The target is 3-deoxy-D-manno-octulosonate 8-phosphate phosphatase KdsC, from Pseudodesulfovibrio.

Target sequence: MVDRALELAKNIKLIVLDVDGVLTDGGLYFGDDGLIMKRFNVQDGFGIKLAQSAGLHIGVITGLNQKPVERRVSELGITLYSPGHHHKVAPFLAMCESLGIQPEQAAFMGDDWIDLGVMSKAGLALSVPNGLPEVIEAADWVSARKGGEGAVREAIGFILEAQGLLEDAKKQWVE

Starting nanobody binder, numbered sequentially along the chain: DVQLQASGGGSVQAGGSLRLSCVASQNLLDFVLMGWYRQVPGSQRERVALIRDEKKVYAGSVEGRFTISRDNAKNSIYLQMNNLKPEDSAVYYCRAVLYLSYWGQGTQVTVSS

Folding the sequences together gives this model.
């Protein structure tokens, strides 16, 4: 049998990411007076910029609405950003519609039960090793690195390689 | 490429026991998730038992009767099935996840009343 995840990855034009547990390790840092901090991974950030330069779109859907995430998505040039959504299917479909693509041409990377609905609609379902068992079971592909530790960079590398774009992207930085 | 070899199926009377084995072609510590699934004709595969690190998770229908375990030295996972019931009859598949899902070829378990 041909590897299904590789076949699905060839059609992807949009990669939609959860935040907590995917772009982060899922930790929440609360301080006094409403201070909230999050830790992001720089290799994920470079991977996102690489995907964008290769012509892919990046989206973010999260159940929370927090300023550190807003800042991170802004500095990465991510305009497809839907915070505050516990039901992720509708914003996911809206992102696809805004780009004129079908849901089968979008990937979603999730880690928890609230991601299962959107993962069932996506053309390529991605997860992380720190994801819940049900989410890993539903995924077409699971990173070896954990959320917040380069998982998104790995997923982007997989998609770019499946599309034949990874080697050309690498050469621009090593030559 | 990852290969999984499942074995240990067979026919038993209700109340009996069987032990399934699944041998992987590489180190079990590489996998982020491993488990056993089963399928009757016309139905989707259903989870029976999962093992990840030190944690084991079981389907409610088998909890207390089945035990998943692993032996890293032999690159093997096992499913000990006790007090078998006719509704446990199915083809049993092992699964391992590392980037992709890898499946064993299945082993038939038949429980007669």
């Amino acid at each position: 049998m041909v590897d299904r995840a590789l076949e699905l990855a060839k059609n992807i034009k949009l990669i939609v990411l959860d935040v907590d547990g995917v772009l982060t390790d899922g930790g929440l840092y609360f301080g006094d007076d409403g201070l909230i901090m999050k830790r992001f991974n720089v290799q994920d950030g470079f991977g996102i910029k690489l995907a964008q330069s290769a012509g892919l779109h990046i989206g973010v859907i999260t159940g929370l609405n927090q300023k550190p995430v807003e800042r991170r998505v802004s500095e990465l040039g991510i305009t497809l950003y839907s915070p505050g959504h516990h039901h992720k299917v509708a914003p996911f479909l809206a992102m696809c519609e805004s780009l004129g693509i079908q849901p089968e041409q979008a990937a979603f990377m999730g880690d928890d039960w609230i991601d299962l609905g959107v993962m069932s609609k996506a053309g390529l379902a991605l997860s992380v090793p720190n994801g819940l068992p049900e989410v890993i079971e539903a995924a077409d592909w699971v990173s070896a690195r954990k959320g917040g530790e380069g998982a998104v960079r790995e997923a982007i590398g997989f998609i770019l390689e499946a599309q034949g774009l990874l080697e050309d992207a690498k050469k621009q930085w090593v030559e | 490429d990852v290969q999984l070899q499942a074995s240990g199926g067979g026919s038993v009377q209700a109340g009996g026991s069987l032990r399934l084995s699944c041998v992987a072609s590489q180190n079990l510590l590489d996998f982020v998730l491993m488990g056993w699934y089963r399928q009757v004709p016309g139905s989707q595969r259903e989870r029976v038992a999962l093992i990840r690190d030190e944690k084991k998770v079981y389907a409610g229908s088998v909890e207390g009767r089945f035990t998943i375990s692993r032996d890293n030295a032999k690159n093997s996972i096992y499913l000990q099935m006790n007090n078998l019931k006719p509704e446990d009859s199915a083809v049993y598949y092992c699964r391992a996840v590392l980037y992709l899902s890898y499946w064993g070829q299945g082993t038939q378990v038949t429980v007669s009343s």

All structures and binding outcomes here are computed predictions, not measurements.

Q: Binder Tyr99, in CDR3, packs against target Trp141, Ser143 and Ala144, hydrogen-bonds to Glu154, and pairs its backbone with Val142. Is Tyr99 to Met expected to be affinity-enhancing or affinity-reducing?

A: Expected to be strongly reducing. The mutant cannot be placed reliably on the target. Methionine has neither a ring for packing nor a polar tip for Glu154, which may explain the loss.

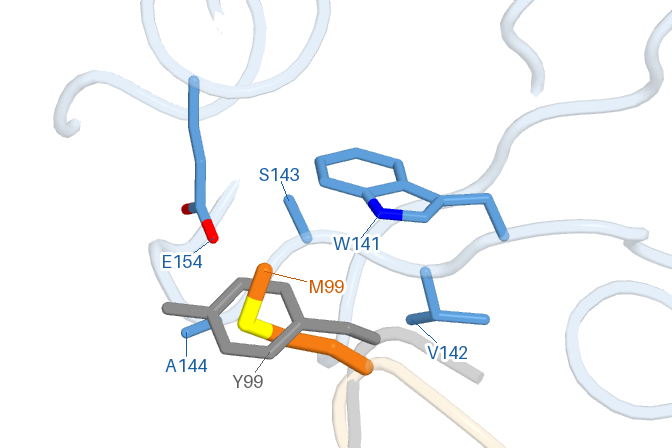
Tyr99 to Met near target Trp141, Val142 and Glu154, with the old side chain gray, the new one orange and target residues blue. In every panel, a dashed line is a polar contact in that particular model; the discussion ignores those that don't recur across predictions.

Q: Binder Leu100, also in CDR3, rests against target Asp3. Is Leu100 to Ile a predicted upgrade over the starting design?

A: Yes, it's an upgrade, and Ile100 is carried forward. It only grazes target Asp3, Ala5, Asp140 and Trp141. Branching closer to the backbone may favor a useful loop shape, but such light contacts do not explain the gain.

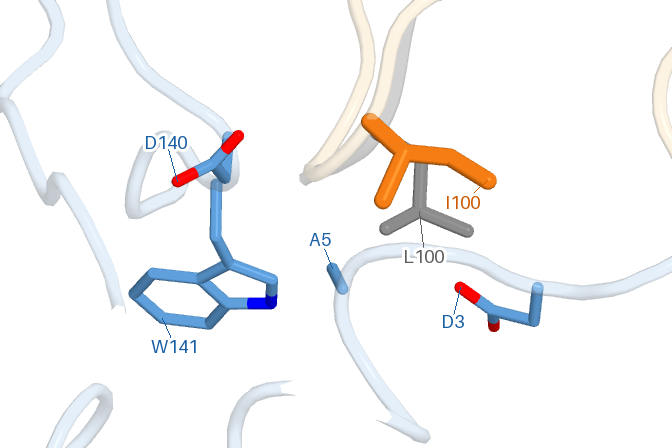
Leu100 to Ile beside target Asp3, Ala5, Asp140 and Trp141.

Q: In CDR3, binder Val97 packs against target Ile136 and Val142. Does Val97 to Thr do anything to predicted binding?

A: Yes, it weakens it, so valine stays. Threonine keeps the Val142 contact but loses Ile136. The two side chains are similar in shape, so the likely problem is a hydroxyl replacing a methyl beside hydrophobic target residues.

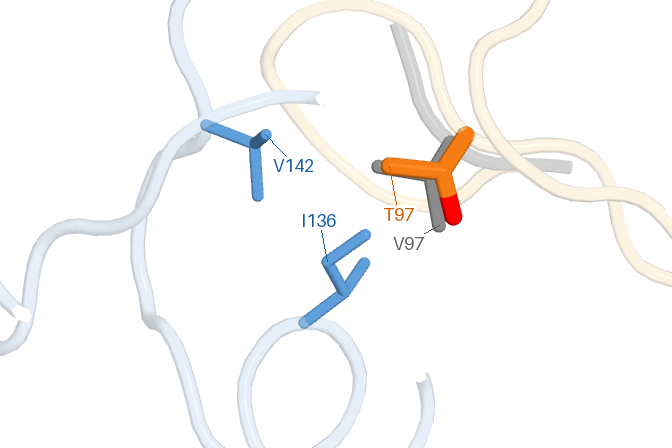
Val97 to Thr with target Ile136 and Val142.

Q: Binder Lys55, in CDR2, has no lasting contact with the target. Suppose Lys55 to Glu were introduced. What would happen to binding?

A: It is predicted to weaken, and the mutation is set aside. Glutamate finds no steady partner either, so contacts offer no explanation. A negative charge could be unwelcome at a distance from the target's acidic residues, but that is conjecture.

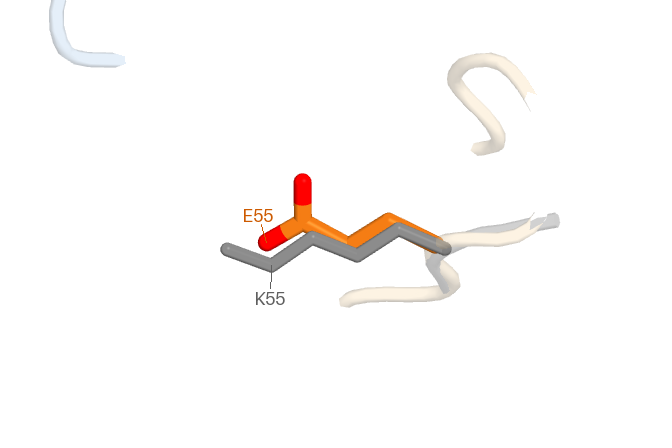
Lys55 to Glu, with the old binder laid onto the new pose and no target residue close enough to draw.

Q: Binder Leu50, in CDR2, lightly brushes target Pro133 and Glu137. Is Leu50 to Phe expected to raise or lower affinity?

A: Expected to lower it sharply, so leucine stays. Phenylalanine packs against Pro133, but the interface rearranges. Binder Arg47 gains Pro133 and a salt bridge to target Glu134, and binder Asp53 forms one with target Lys146. Meanwhile binder Arg52 loses Pro133, and binder Arg95 loses its hydrogen bond to the Glu137 backbone. The ring seems too bulky for the original fit.

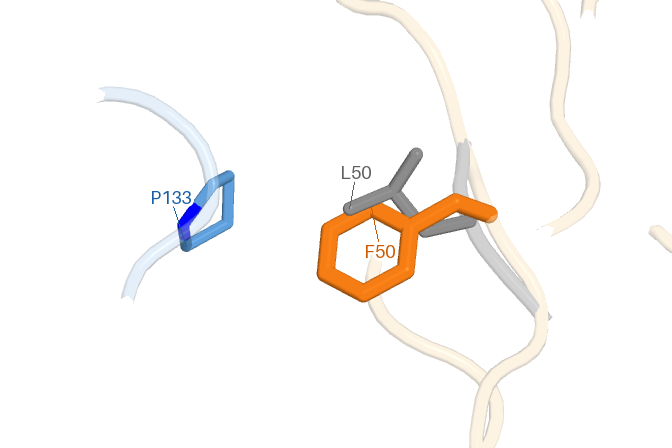
Leu50 to Phe at target Pro133, with the old binder laid onto the new pose.

Q: In the best design so far, binder Tyr99 packs against target Trp141 and Ala144 and hydrogen-bonds to Val142 and Glu154. Is Tyr99 to Ile an upgrade?

A: No, it's a predicted downgrade. Isoleucine keeps Trp141 and the backbone bond to Val142 but loses Ala144 and Glu154, probably because it is short and nonpolar. Binder Leu33 and Leu50 gain packing along the target's Pro133 to Glu137 helix, while binder Arg52 loses Pro133 and binder Val97 loses Val142.

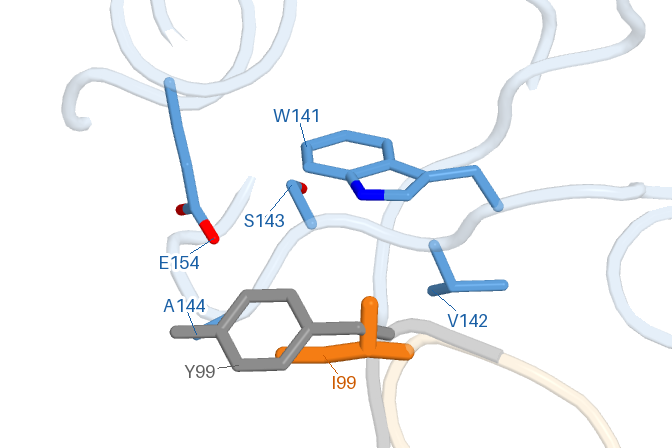
Tyr99 to Ile among target Trp141, Val142, Ala144 and Glu154.

Q: Binder Tyr99 therefore still lies against target Trp141 and Ala144, with its hydroxyl reaching Glu154. Does Tyr99 to Trp affect predicted binding at all?

A: Yes, it weakens it greatly, and tyrosine stays. Tryptophan keeps the backbone bond and packs against target Val2, Trp141 and Phe158, but misses Ala144 and Glu154. Neighboring contacts shift much as with isoleucine. The larger ring apparently settles in a different spot, where extra hydrophobic contact does not compensate.

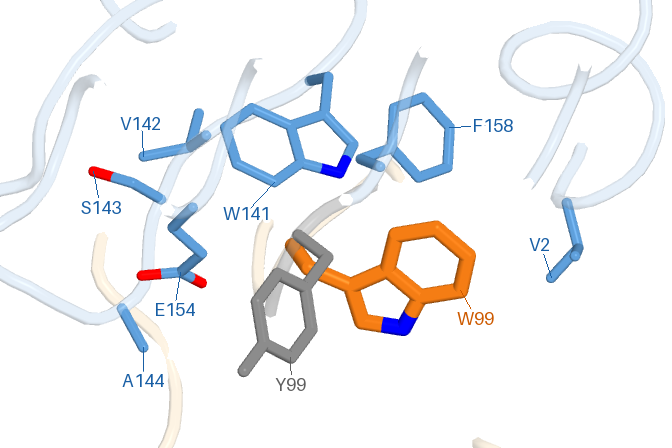
Tyr99 to Trp with target Val2, Trp141, Glu154 and Phe158.

Q: Binder Tyr99 holds target Val142 through its backbone, and Trp141, Ala144 and Glu154 through its side chain. Suppose Tyr99 to Gly were introduced. What would happen?

A: Binding is predicted to weaken badly, so glycine is rejected. No dependable bound arrangement emerges. Glycine could in principle make the backbone bond, but it removes all side-chain contacts and probably loosens the loop.

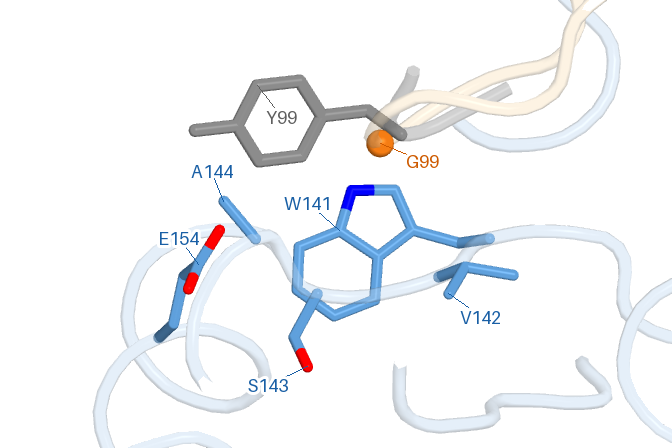
Tyr99 to Gly near target Trp141, Val142, Ala144 and Glu154.

Q: Binder Arg52, in CDR2, hydrogen-bonds to the backbone of target Pro129 and Gly131 and packs against Pro133. Is Arg52 to Lys expected to enhance or reduce affinity?

A: Expected to enhance it, and Lys52 joins the best design so far. Lysine gives up Gly131, keeps Pro129 and Pro133, and adds target Ile136. Binder Val32 also gains Ile136, and binder Leu33 gains Pro133 and Glu137, although binder Val97 loses Val142 and Tyr99 loses its Glu154 bond. The slimmer side chain may let the binder sit more snugly on the helix.

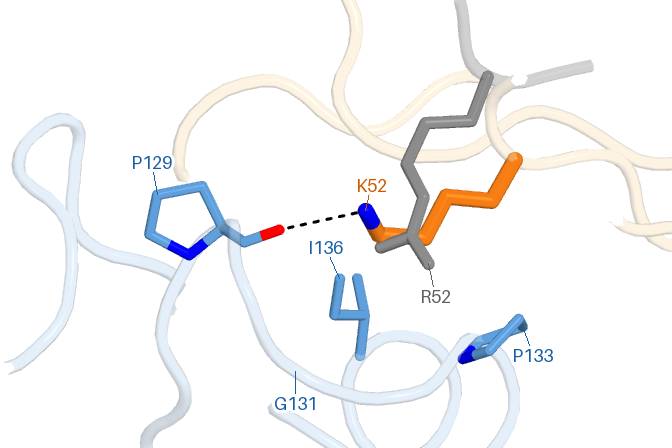
Arg52 to Lys with target Pro129, Gly131, Pro133 and Ile136.

Q: Binder Leu50 now packs against target Pro133 and Glu137. Is Leu50 to Ile an upgrade over the best design so far?

A: No, it's predicted to be a sideways move, and leucine is retained. Isoleucine makes the same contacts, though binder Val57 slips off Pro133 and binder Val97 off Ile136. A medium aliphatic side chain seems to suffice, whichever way it branches.

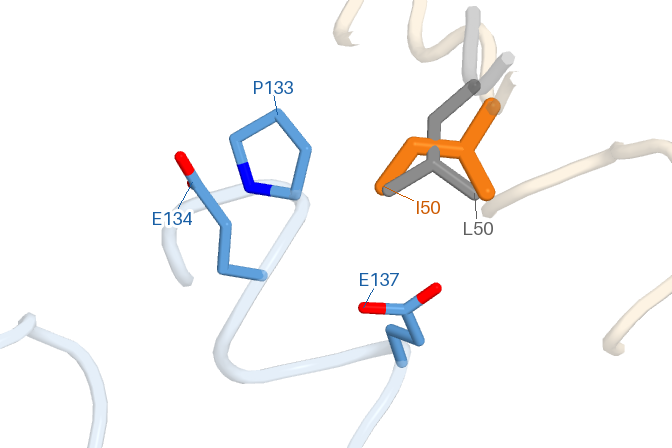
Leu50 to Ile beside target Pro133, Glu134 and Glu137.

Q: Binder Lys55 now touches target Pro133, while binder Tyr99 packs against Trp141 and Ala144 and pairs backbones with Val142. Do Lys55 to Glu and Tyr99 to Gln together do anything to predicted binding?

A: Yes, they strengthen it, and both are carried forward. Gln99 keeps the backbone bond, packs against Val142 and restores the hydrogen bond to target Glu154. Glu55 keeps Pro133 but sits near the like charge of target Glu134. Glutamine's slender shape and polar tip offer a plausible explanation. Still, Glu55 was tested alone only in an earlier design, so neither mutation can be given the credit.

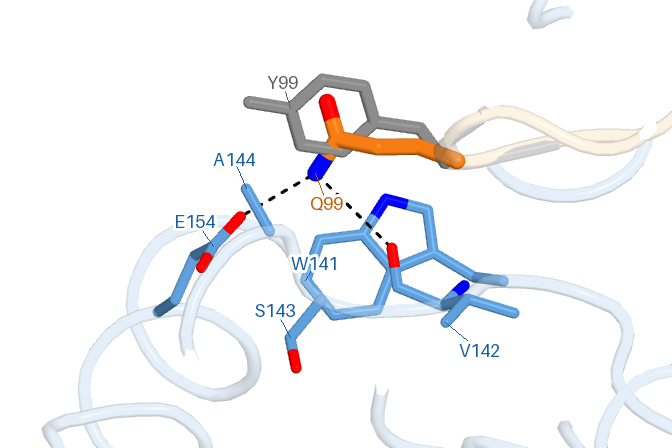
Tyr99 to Gln with target Trp141, Val142, Ala144 and Glu154.

Q: Binder Leu33, in CDR1, packs against target Pro133, Ile136 and Glu137. Suppose Leu33 to Lys were introduced. How would binding respond?

A: It is predicted to fall steeply, so Leu33 stays. The mutant has no convincing position on the target. Although Glu137 offers an opposite charge, burying lysine against proline and isoleucine probably costs more than a salt bridge could repay.

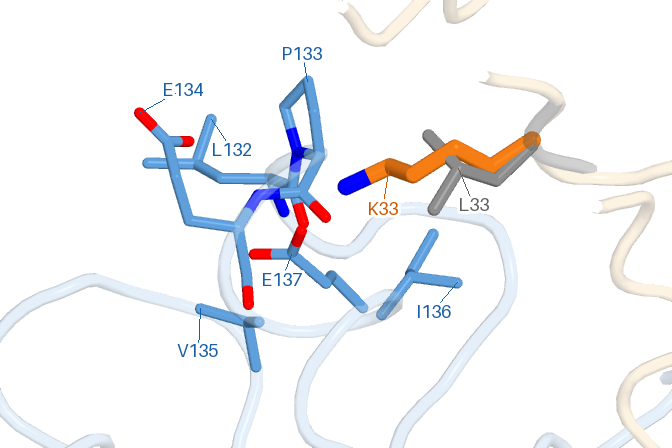
Leu33 to Lys near target Pro133, Ile136 and Glu137, with the mutant laid onto the earlier design's pose.

Q: Binder Leu50 still rests on target Pro133 and Glu137. Is Leu50 to Gly expected to be affinity-enhancing or affinity-reducing?

A: Expected to be strongly reducing, and it is dropped. Glycine makes no lasting contact, and binder Val57 loses target Pro133 and Glu134 too. Removing the side chain likely leaves a hole. Taken with the phenylalanine and isoleucine mutants, this suggests a narrow size preference.

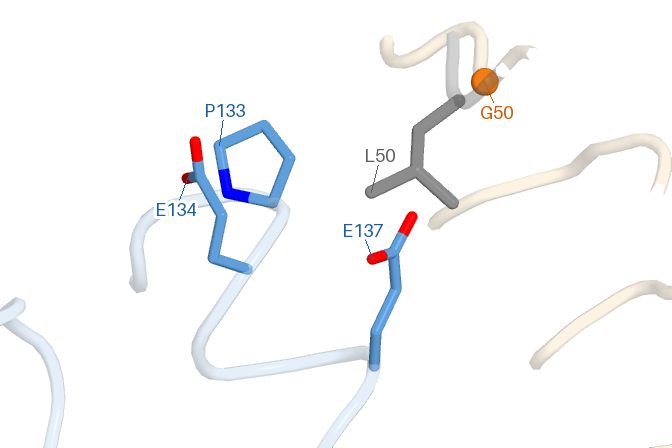
Leu50 to Gly with target Pro133, Glu134 and Glu137.

Q: Binder Tyr102, in CDR3, does not steadily touch the target. Is Tyr102 to Phe a predicted upgrade?

A: No, it's a sideways move, and Tyr102 remains. Phenylalanine also stays clear of the target, while binder Ile100 picks up target Asp3. The tyrosine hydroxyl appears dispensable.

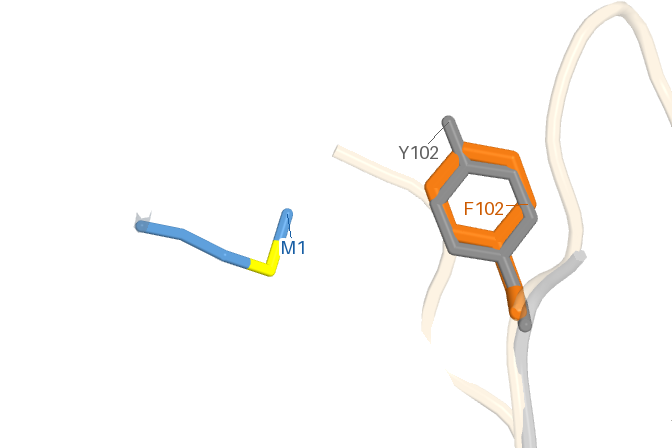
Tyr102 to Phe near target Met1.

Q: Binder Arg95, in CDR3, packs against target Glu137 and hydrogen-bonds to its backbone. Does Arg95 to Thr change predicted binding?

A: Yes, it weakens it, so arginine stays. Threonine loses both interactions. It can form hydrogen bonds, but is probably too short to reach Glu137, and it lacks a positive charge to complement that acidic residue.

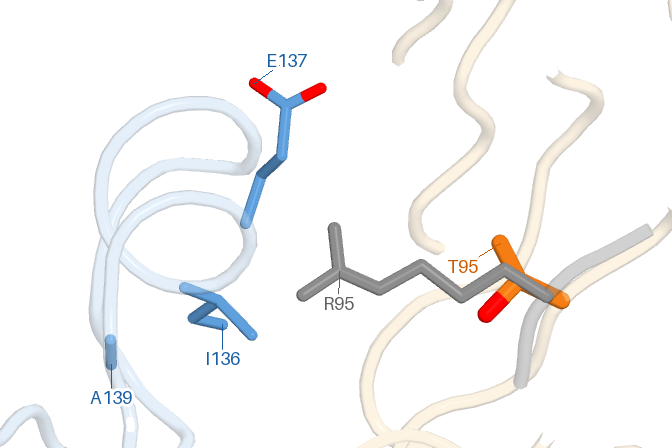
Arg95 to Thr with target Ile136, Glu137 and Ala139.

Q: Binder Leu50 packs against target Pro133 and Glu137, and binder Arg95 grips Glu137. Suppose Leu50 to Arg and Arg95 to Pro were introduced together. What would happen?

A: Binding is expected to weaken severely, and neither is kept. The modeled complex is unreliable. Arginine may crowd a space suited to leucine, while proline cannot donate Arg95's hydrogen bond and may distort the strand. Their effects cannot be separated here.

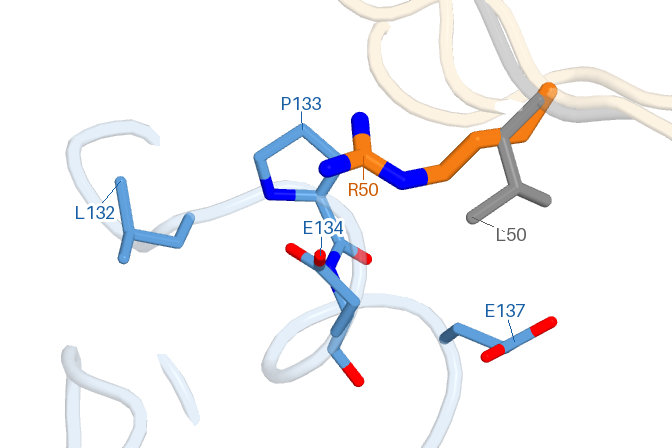
Leu50 to Arg near target Pro133, Glu134 and Glu137, with the mutant laid onto the earlier design's pose.

Q: In CDR3, binder Leu98 just skims target Val142, and binder Tyr102 has no steady partner. Are Leu98 to Asn and Tyr102 to Phe together expected to enhance or reduce affinity?

A: Expected to do neither, so the pair is not adopted. Asn98 also skims Val142, Phe102 makes no lasting contact, and binder Val97 loses target Ile136. Since Phe102 alone was neutral, position 98 probably tolerates a polar residue.

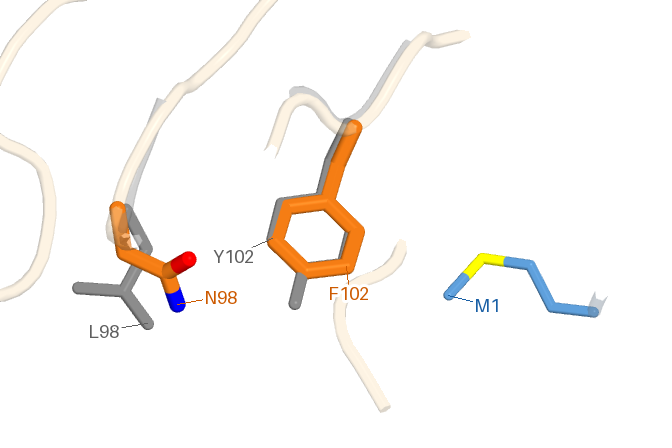
Leu98 to Asn and Tyr102 to Phe, with target Met1.

Q: Binder Tyr102 remains without a regular contact on the target. Is Tyr102 to Leu an upgrade over the best design so far?

A: No, it's a predicted downgrade, and tyrosine stays. Leucine makes no steady contact either, so the interface does not explain it. Because phenylalanine is tolerated, an aromatic ring may help support CDR3 itself.

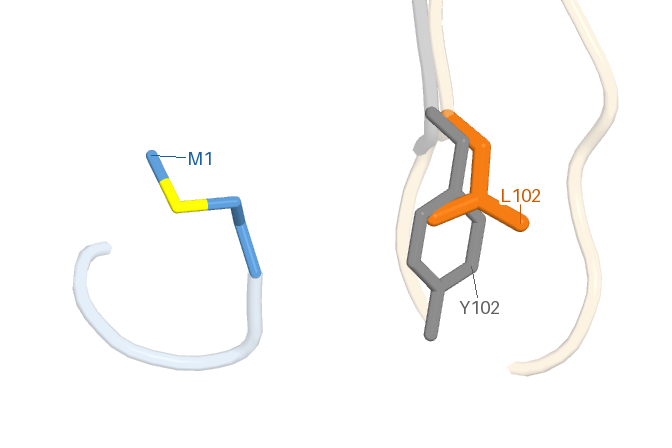
Tyr102 to Leu near target Met1.

The best design overall carries Arg52 to Lys, Lys55 to Glu, Tyr99 to Gln and Leu100 to Ile. It is predicted to bind far better than the starting design, with a confidently modeled interface.

Final sequence: DVQLQASGGGSVQAGGSLRLSCVASQNLLDFVLMGWYRQVPGSQRERVALIKDEEKVYAGSVEGRFTISRDNAKNSIYLQMNNLKPEDSAVYYCRAVLQISYWGQGTQVTVSS

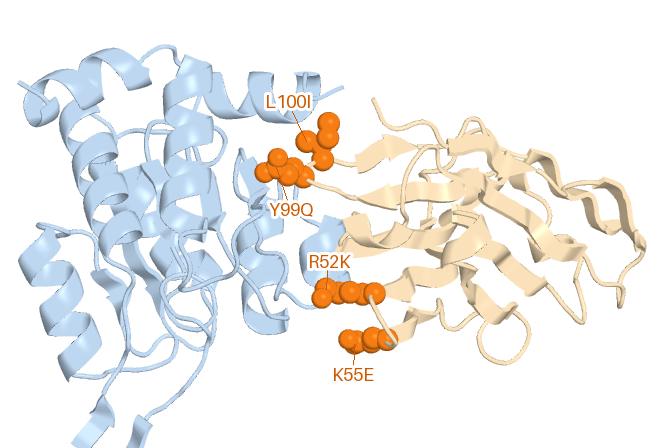
The final complex, with the target pale blue, the binder pale orange and side chains that differ from the start as orange spheres.

The predictions favor a close hydrophobic fit over target Pro133 and Ile136, supplied by binder Val32, Leu33, Val57, Val97 and leucine or isoleucine at 50. Lysine at binder position 52 adds packing while bonding to the target's Pro129 backbone. Target Glu137 is held by polar partners: a hydrogen bond from framework Tyr37, a salt bridge from framework Arg47 and a backbone contact from Arg95.

In CDR3, the predictions favor a residue at 99 that pairs backbones with target Val142 and can reach Glu154 with a polar tip, either tyrosine or glutamine, the latter tested only alongside Glu55. They also prefer isoleucine at 100, which ends up against target Met1 and Val2, and an aromatic ring at 102. They disfavor lysine at 33, Phe or Gly at 50, threonine at 95 or 97, and Met, Ile, Trp or Gly at 99.